A two-helix minibinder against a PemK family regulator

The binder covers a surface of the PemK family transcriptional regulator from Butyricicoccus made of an exposed loop, the short strand after it, and a helix and tail near the C-terminus. This surface offers backbone groups for hydrogen bonding, several nonpolar side chains and a few arginines. All structures here are models, and every statement about binding is a prediction drawn from them, not a measurement.

Target sequence: MGRKNRARRKPNGKRYKRIHRIPYLEGAACQRWLDRRQHKANSYEEEQIVFRGEVWYADLGAHPDTSIQEGCRPVLVVSNNANNSNARTLTVVPLTARLKKLSLATHVLIETVEACPLEHDSMALVEQITIIDKSMLREKIGQLDGGTMRRVDCAIRVQLSLLPSDSPRGGGAA

Starting binder sequence: MKEEFIKDLRDFLEEFAQGAKDRLDYFSANEGKVSLEEKEIYIENLLINSRYSLKQIFKKHSQ

Computed backbone of the complex, before any changes:
């Protein structure tokens, strides 16, 4: 009964390499941090191809007196790659470090992993889906895996009512 | 302490129950339009978000 089948430690005993973390910043702090870095390897260049599922720091601009996400913050690219290769604009979803309303179908948890090494887990706010110009991109953070993107896809379908429906659009359903 | 921990767990369970109900209502409202695969993804998203929330509660009260 009390016999243990302990798994032996791996032969070398070394810890796995630490994940390099990118600070999660928003607004003016994000802007200042990006200005100080000047990392050309991760900075957007006009000829660079942007892929669906990539996460970037971007400047969303000002949206005063609204509930629209604004300022410098992480965003997830959700436009298709034909658009991303050929157009000047991208469709994006903002991230937030304020993890509220975790039960909403339009909220998708983005866990910190080596491929997307933001310092803290964050939430994609799919209900805040918006458009930006590629010039608003500042620095690439990483990219999401397929499982996470499938959850994002489903959240987009909810937000945009992409399933067939008999209900009138535009608030005439009542 | 103990009261705050129980309150946090109660709030968690209530939010989870509401999230589950909302997904079931969505499936009912869209009967025949959401595949079984898609239903699984909607439930998986709730579970992933909820697991994170639960971990944060235990982390908060471990200090």
């Amino acid at each position: 009964m009390g016999r243990k089948n302990r798994a032996r430690r791996k032969p070398n005993g070394k810890r796995y390499k630490r994940i390099h973390r990118i600070p999660y910043l928003e607004g003016a702090a994000c802007q200042r941090w990006l200005d100080r870095r000047q990392h050309k390897a991760n900075s957007y260049e006009e000829e660079q191809i942007v892929f669906r599922g990539e996460v970037w720091y971007a400047d969303l601009g000002a949206h005063p007196d609204t509930s629209i996400q604004e300022g410098c913050r992480p965003v997830l690219v959700v436009s298709n790659n034909a658009n991303n290769s050929n157009a000047r604009t991208l469709t994006v979803v903002p991230l937030t470090a304020r993890l509220k309303k975790l039960s909403l179908a339009t909220h998708v948890l983005i866990e910190t992993v080596e491929a997307c090494p933001l310092e803290h887990d964050s939430m994609a706010l799919v209900e805040q889906i918006t458009i930006i110009d590629k010039s608003m991109l500042r620095e690439k953070i990483g990219q999401l895996d397929g499982g996470t993107m499938r959850r994002v896809d489903c959240a987009i379908r909810v937000q945009l009512s992409l399933l067939p429906s008999d209900s009138p659009r535009g608030g005439g359903a009542a | 302490m103990k009261e705050e921990f129980i309150k946090d767990l109660r709030d968690f369970l209530e939010e989870f129950a509401q999230g589950a109900k909302d997904r079931l209502d969505y499936f009912s409202a869209n009967e025949g339009k959401v595949s079984l695969e898609e239903k699984e993804i909607y439930i998986e998203n709730l579970l992933i978000n909820s697991r994170y929330s639960l971990k944060q509660i235990f982390k908060k009260h471990s200090q």

The binder has 63 residues. From its first helix, Glu15 and Arg23 hydrogen bond to the backbone of the target loop around Ser103, while Tyr26 and Asn30 rest against target Val158 and Leu163. From its second, Glu38 forms a salt bridge with target Arg157, Ile41 and Tyr42 cover Cys154, Asn45 and Asn49 bond to the strand backbone, and Tyr52 lies against Leu99, Leu109 and Asp121. Each variant is compared with the reference, meaning the best design so far.

With phenylalanine 16 changed to tyrosine, binding is expected to stay level with the reference. Neither ring makes steady contact with the target from this first-helix position, so the added hydroxyl seems to have little to do. Phe16 stays.

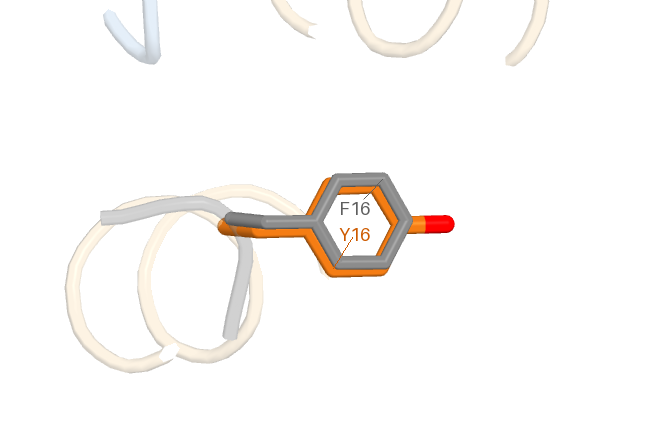
Phenylalanine 16 to tyrosine, with the old side chain gray and the new one orange; target residues, blue in these close-ups, are too distant to appear. Each close-up shows one of several predicted models, with close polar atoms joined by dashes; the text counts only contacts that most of the models share.

Going by the model, serine 50 to alanine likely enhances binding. This second-helix serine has no steady target contact, whereas alanine grazes target Leu102. Binder Phe12 and Glu15 also settle against that leucine, though Leu46 leaves target Ser103 and Asn49 loses its bond to the Leu102 backbone. Alanine favors helices and may make a better nonpolar neighbor for Leu102. It enters the reference.

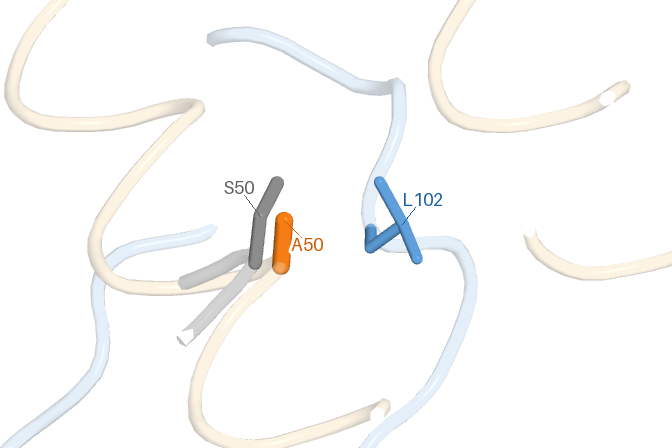
Serine 50 to alanine, beside target Leu102.

Serine 53 to aspartate, one turn along, is predicted to hurt binding. Both side chains lie against target Leu102. Asn49 regains its backbone bond, but binder Phe12 and Glu15 come off the leucine, which may be the cost in this setting. Ser53 is retained.

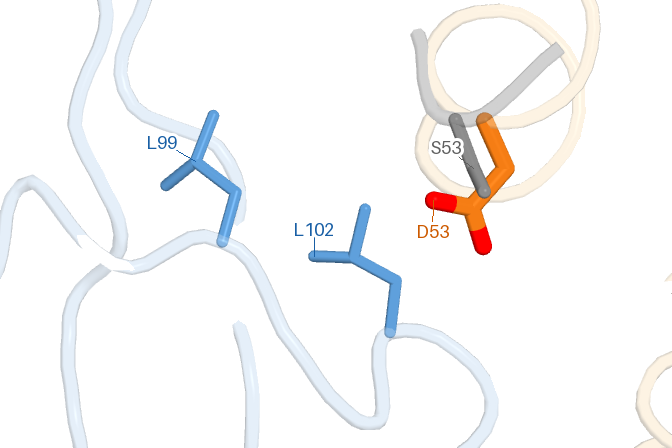
Serine 53 to aspartate, with target Leu99 and Leu102.

Once phenylalanine 16 becomes serine, binding is expected to decrease. In the current reference the ring brushes target Leu102; with serine, the model cannot place the binder reliably. The ring may help support the two helices, although that is an inference. The variant is dropped.

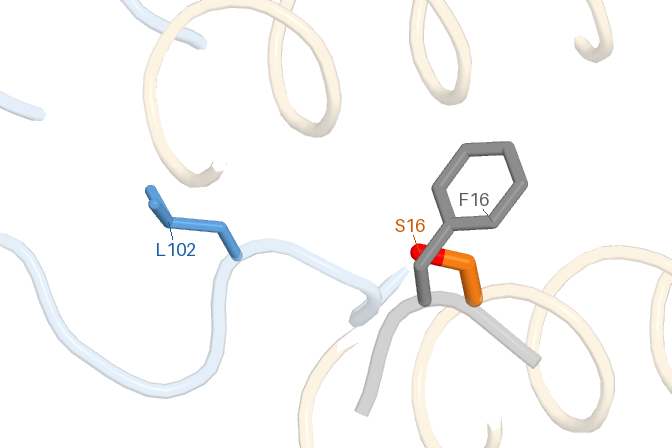
Phenylalanine 16 to serine, near target Leu102.

The model says glycine 19 to leucine likely diminishes binding greatly. Glycine sits on the first helix, just touching target Ser103, and the leucine variant has no trustworthy bound arrangement to inspect. A branched, nonpolar side chain may fit poorly against this polar stretch of loop. Gly19 stays.

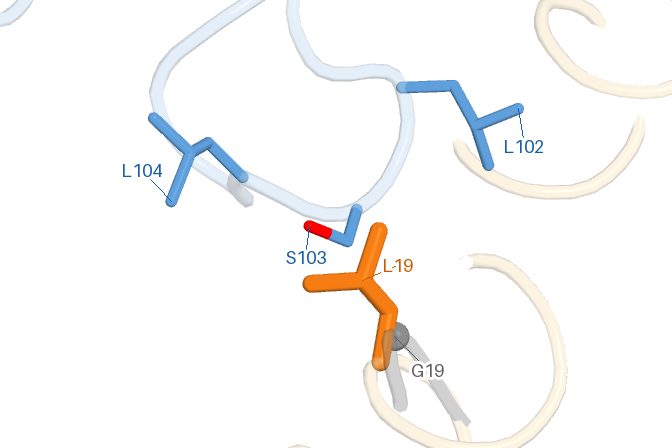
Glycine 19 to leucine, laid onto the earlier design's pose, with target Leu102, Ser103 and Leu104.

Glutamate 44 to aspartate neither helps nor hurts predicted binding. This second-helix glutamate has no steady partner, and aspartate only skims target Arg151. Hydrogen bonds from binder Glu15 to the Ser103 backbone and from Asn45 to Arg151 disappear without evident cost. The reference is unchanged.

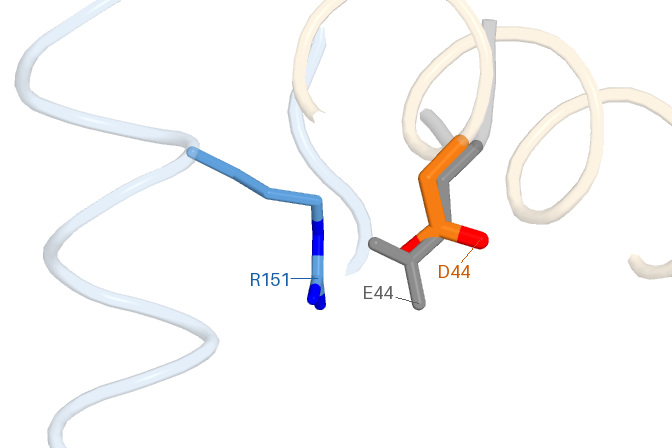
Glutamate 44 to aspartate, near target Arg151.

With glutamate 15 changed to isoleucine, binding is expected to fall sharply. The glutamate lies along target Lys101, Leu102 and Ser103 and hydrogen bonds to the backbone of the latter two. Isoleucine's side chain cannot make such bonds, which plausibly explains why the model no longer settles on a placement. Glu15 is kept.

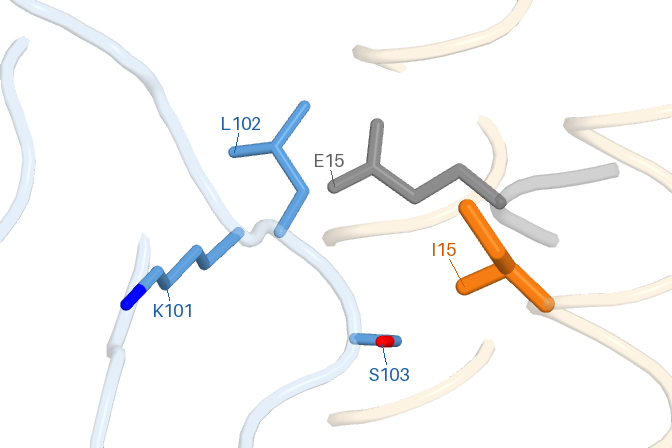
Glutamate 15 to isoleucine, with target Lys101, Leu102 and Ser103.

According to the model, asparagine 45 to methionine likely weakens binding. From the middle of the second helix, asparagine bonds to target Arg151 and the His107 backbone. Methionine still leans on Arg151 but makes neither bond, and backbone bonds from binder Glu15 to Ser103 and Asn49 to Leu109 also go. The site appears to need a polar group, and Asn45 remains.

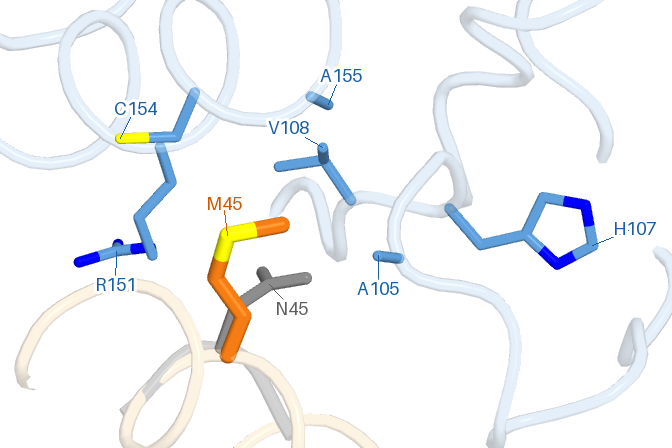
Asparagine 45 to methionine, with target residues including His107, Arg151 and Cys154.

A variant combining phenylalanine 16 to tyrosine, leucine 36 to glutamate and tyrosine 42 to asparagine is predicted to help binding. Tyr16 rests on target Ser103, while second-helix position 36 stays clear of the target. Asn42 still touches Cys154 but gives up tyrosine's bond to that backbone and its contact with Val158.

Elsewhere, binder Leu46 returns to Ser103, Asn49 bonds to the Leu102 backbone again, and Tyr52 bonds to Asp121, while Phe12 and Glu15 leave Leu102 and Glu15 also leaves Lys101. Tyr16 alone was neutral, but this variant cannot apportion the credit. All three substitutions carry forward.

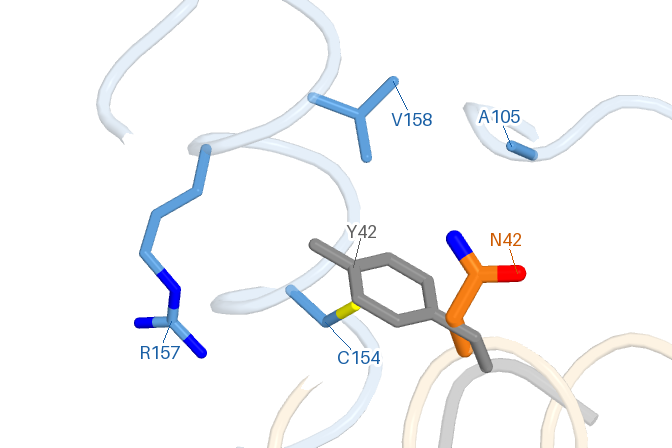
Tyrosine 42 to asparagine, with target Ala105, Cys154, Arg157 and Val158.

When valine 34 becomes isoleucine, binding is expected to increase. Valine, in the loop joining the binder's helices, contacts target Leu163, yet isoleucine has no steady target contact, so the contacts do not explain the gain. Ile34 joins the reference.

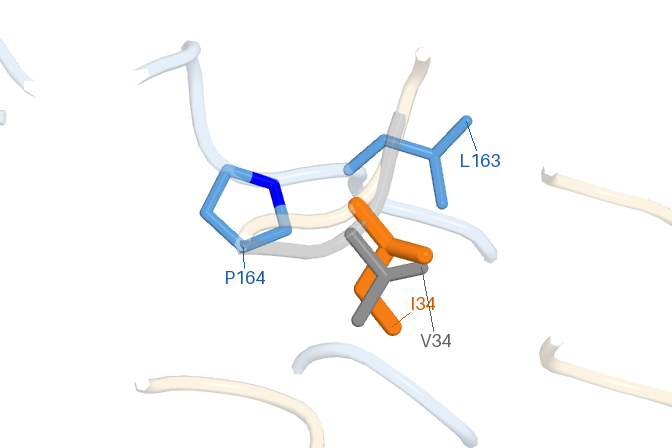
Valine 34 to isoleucine, near target Leu163 and Pro164.

By the model's account, phenylalanine 58 to leucine likely has no effect on binding. The position lies late in the second helix, and neither nonpolar side chain engages the target. Phe58 stays.

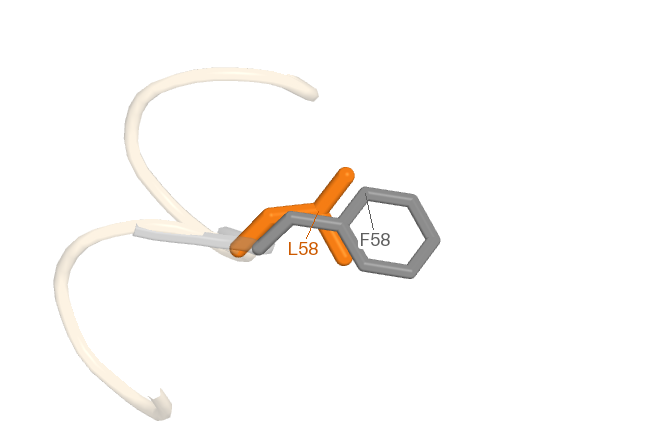
Phenylalanine 58 to leucine, with no target residue close enough to draw.

Glutamate 38 to tryptophan hurts predicted binding badly. Tryptophan spreads over target Cys154, Arg157, Val158 and Pro164, but the salt bridge to Arg157 is gone and binder Tyr26 loses Val158. Broader coverage apparently cannot replace the charge pair, and the bulk may displace a neighbor. Glu38 is retained.

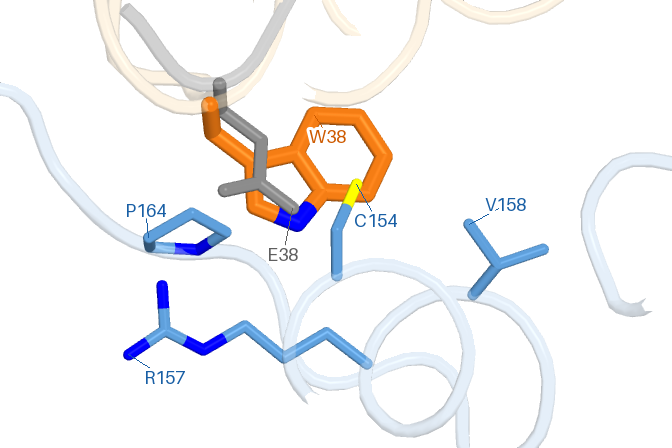
Glutamate 38 to tryptophan, with target Cys154, Arg157, Val158 and Pro164.

With tyrosine 16 to serine, lysine 33 to glutamate and asparagine 49 to glutamine together, binding is expected to decrease. Ser16 loses target Ser103, and loop residue 33 trades light contact with Leu163 and Pro164 for Pro164 and Ser167. Gln49 keeps the backbone bonds to Leu102 and His107, adds one to Leu109, and also lies against Val108 and Leu109.

Binder Asn45 switches its backbone bond from His107 to Arg151, and Glu44 meets that arginine. Ser16 is a suspect given its earlier showing, but the effects cannot be separated. None is kept.

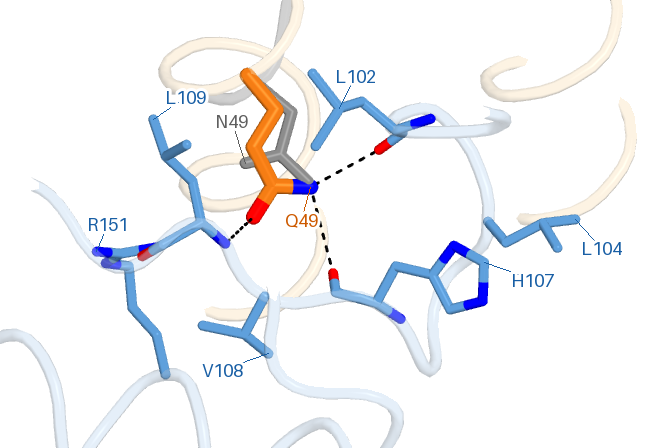
Asparagine 49 to glutamine, with target residues including Leu102, His107, Val108 and Leu109.

On the present reference, the model indicates that serine 53 to aspartate likely enhances binding. Serine now only grazes target Leu102, and aspartate makes fuller contact. The same substitution was unfavorable when it cost the Phe12 and Glu15 contacts with Leu102. Those are already gone, so it may now offer the benefit without the penalty. Asp53 is adopted.

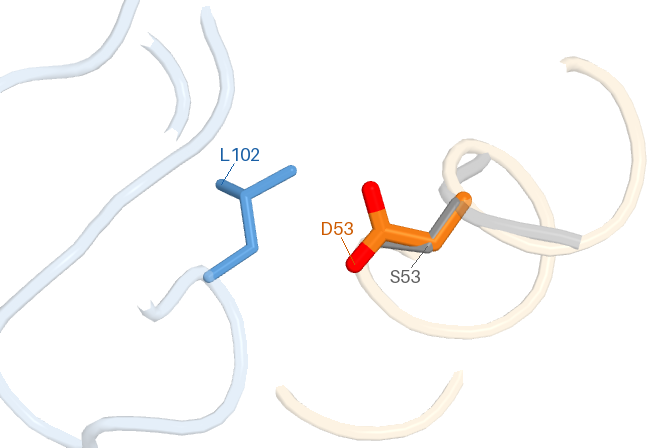
Serine 53 to aspartate, beside target Leu102.

Asparagine 42 to tyrosine is predicted to hurt binding severely. Tyrosine recovers its bond to the target Cys154 backbone and its contact with Val158, but binder Glu38 no longer lies against Arg157, so the ring may be crowding this area. This isolated reversal suggests that Asn42 contributed to the earlier combined gain. Asn42 stays.

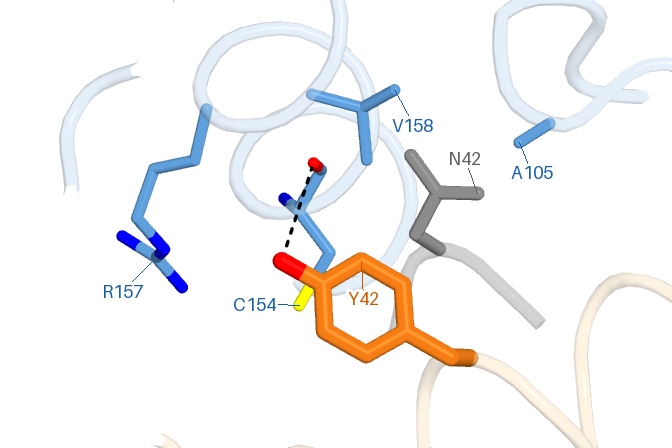
Asparagine 42 to tyrosine, with target Ala105, Cys154, Arg157 and Val158.

Once glycine 19 becomes glutamine, binding is expected to hold steady. Glutamine reaches target Ser103 and Leu104. Binder Ser35 gains a backbone bond with Pro164, Ile48 meets Leu109 and Tyr52 meets Leu102, while Glu15 loses its bond to the Ser103 backbone and Leu46 leaves that serine. Size alone therefore seems not to explain leucine's result; polarity, shape or the changed reference may matter. Gly19 remains.

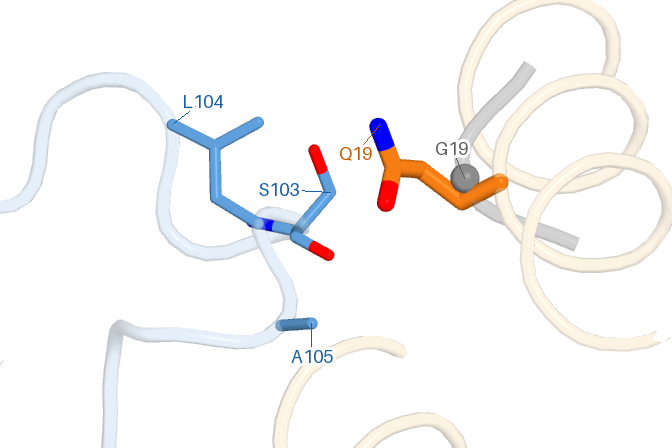
Glycine 19 to glutamine, with target Ser103, Leu104 and Ala105.

From the model, glutamate 38 to aspartate likely leaves binding about the same. The shorter side chain gives up close packing against target Cys154, Arg157 and Pro164 but preserves the Arg157 salt bridge. Together with the tryptophan variant, this points to charge as the important feature. The reference keeps Glu38.

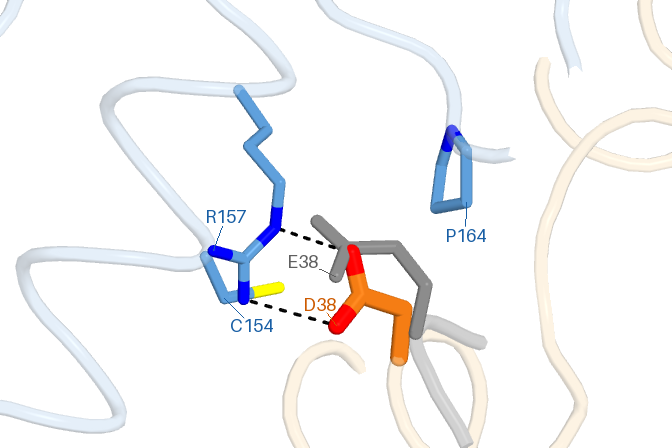
Glutamate 38 to aspartate, with target Cys154, Arg157 and Pro164.

Glutamate 15 to arginine hurts predicted binding. Glutamate bonds to both the backbone and side chain of target Ser103, whereas arginine hardly reaches it, and binder Leu46 loses that serine too. Like isoleucine, arginine lacks a side chain that accepts hydrogen bonds, which seems to be the requirement. Glu15 stays.

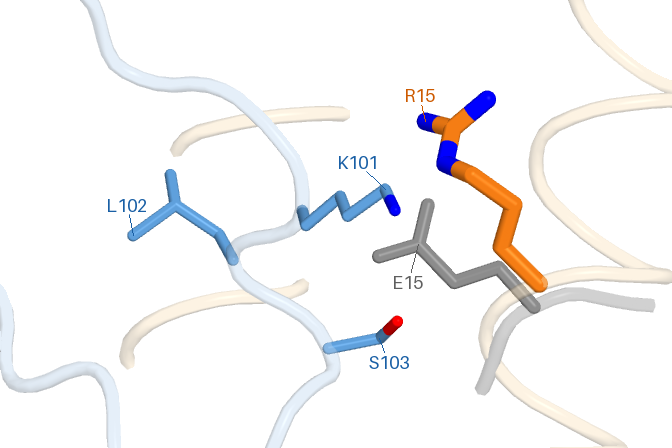
Glutamate 15 to arginine, with target Lys101, Leu102 and Ser103.

With tyrosine 16 to tryptophan, isoleucine 41 to valine and aspartate 53 to serine combined, binding is expected to drop steeply. Trp16 loses target Ser103, the smaller Val41 still contacts Arg151 and Cys154, and Ser53 keeps only a light touch on Leu102. Reverting position 53 undoes a predicted gain, but each substitution's share is unknown. All are discarded.

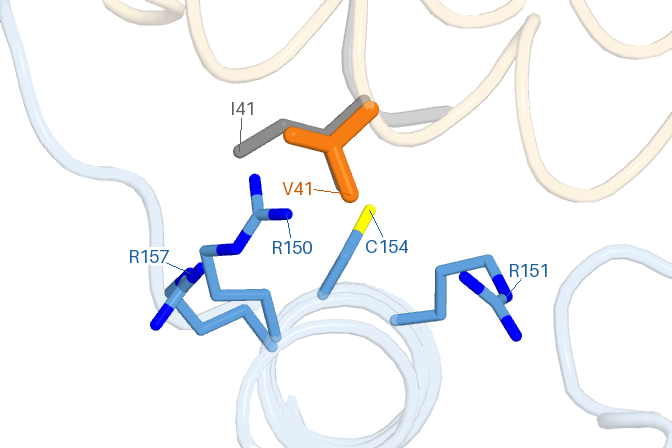
Isoleucine 41 to valine, with target Arg150, Arg151, Cys154 and Arg157.

The best design overall carries Tyr16, Ile34, Glu36, Asn42, Ala50 and Asp53. It is predicted to bind far better than the start, and the model is confident about its interface.

Final binder sequence: MKEEFIKDLRDFLEEYAQGAKDRLDYFSANEGKISEEEKEINIENLLINARYDLKQIFKKHSQ

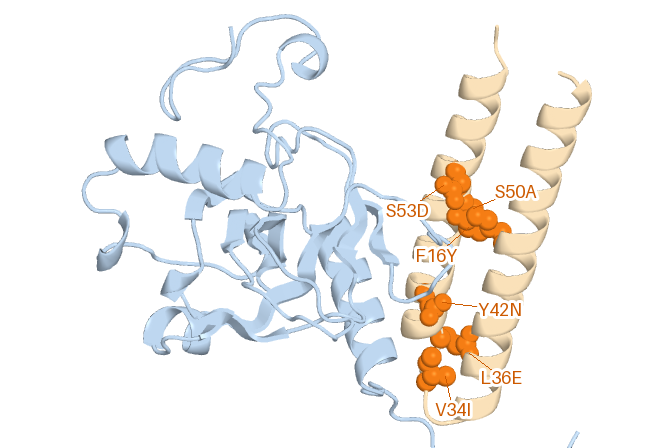
The final complex, with the target pale blue, the binder pale orange and side chains that differ from the start as orange spheres.

For this target, the predictions favor polar anchors: a hydrogen bond acceptor such as glutamate at binder position 15 for target Ser103, an acid of either length at 38 for Arg157, and asparagine at 45 for Arg151 and the His107 backbone. Binder Asn49 and Arg23 add backbone bonds, while Tyr26, Ile41 and Tyr52 supply nonpolar contact, though none of these five was varied alone.

Around the anchors, the predictions favor a compact asparagine at binder position 42 over target Cys154, alanine at 50, isoleucine at 34, phenylalanine or tyrosine at 16, and glycine or glutamine at 19. Aspartate at 53, against target Leu102, is favored only in the later design. They argue against large rings at 38 and 42, nonpolar replacements at 15 and 45, arginine at 15, serine at 16 and leucine at 19. Touching more of this target does not by itself improve predicted binding.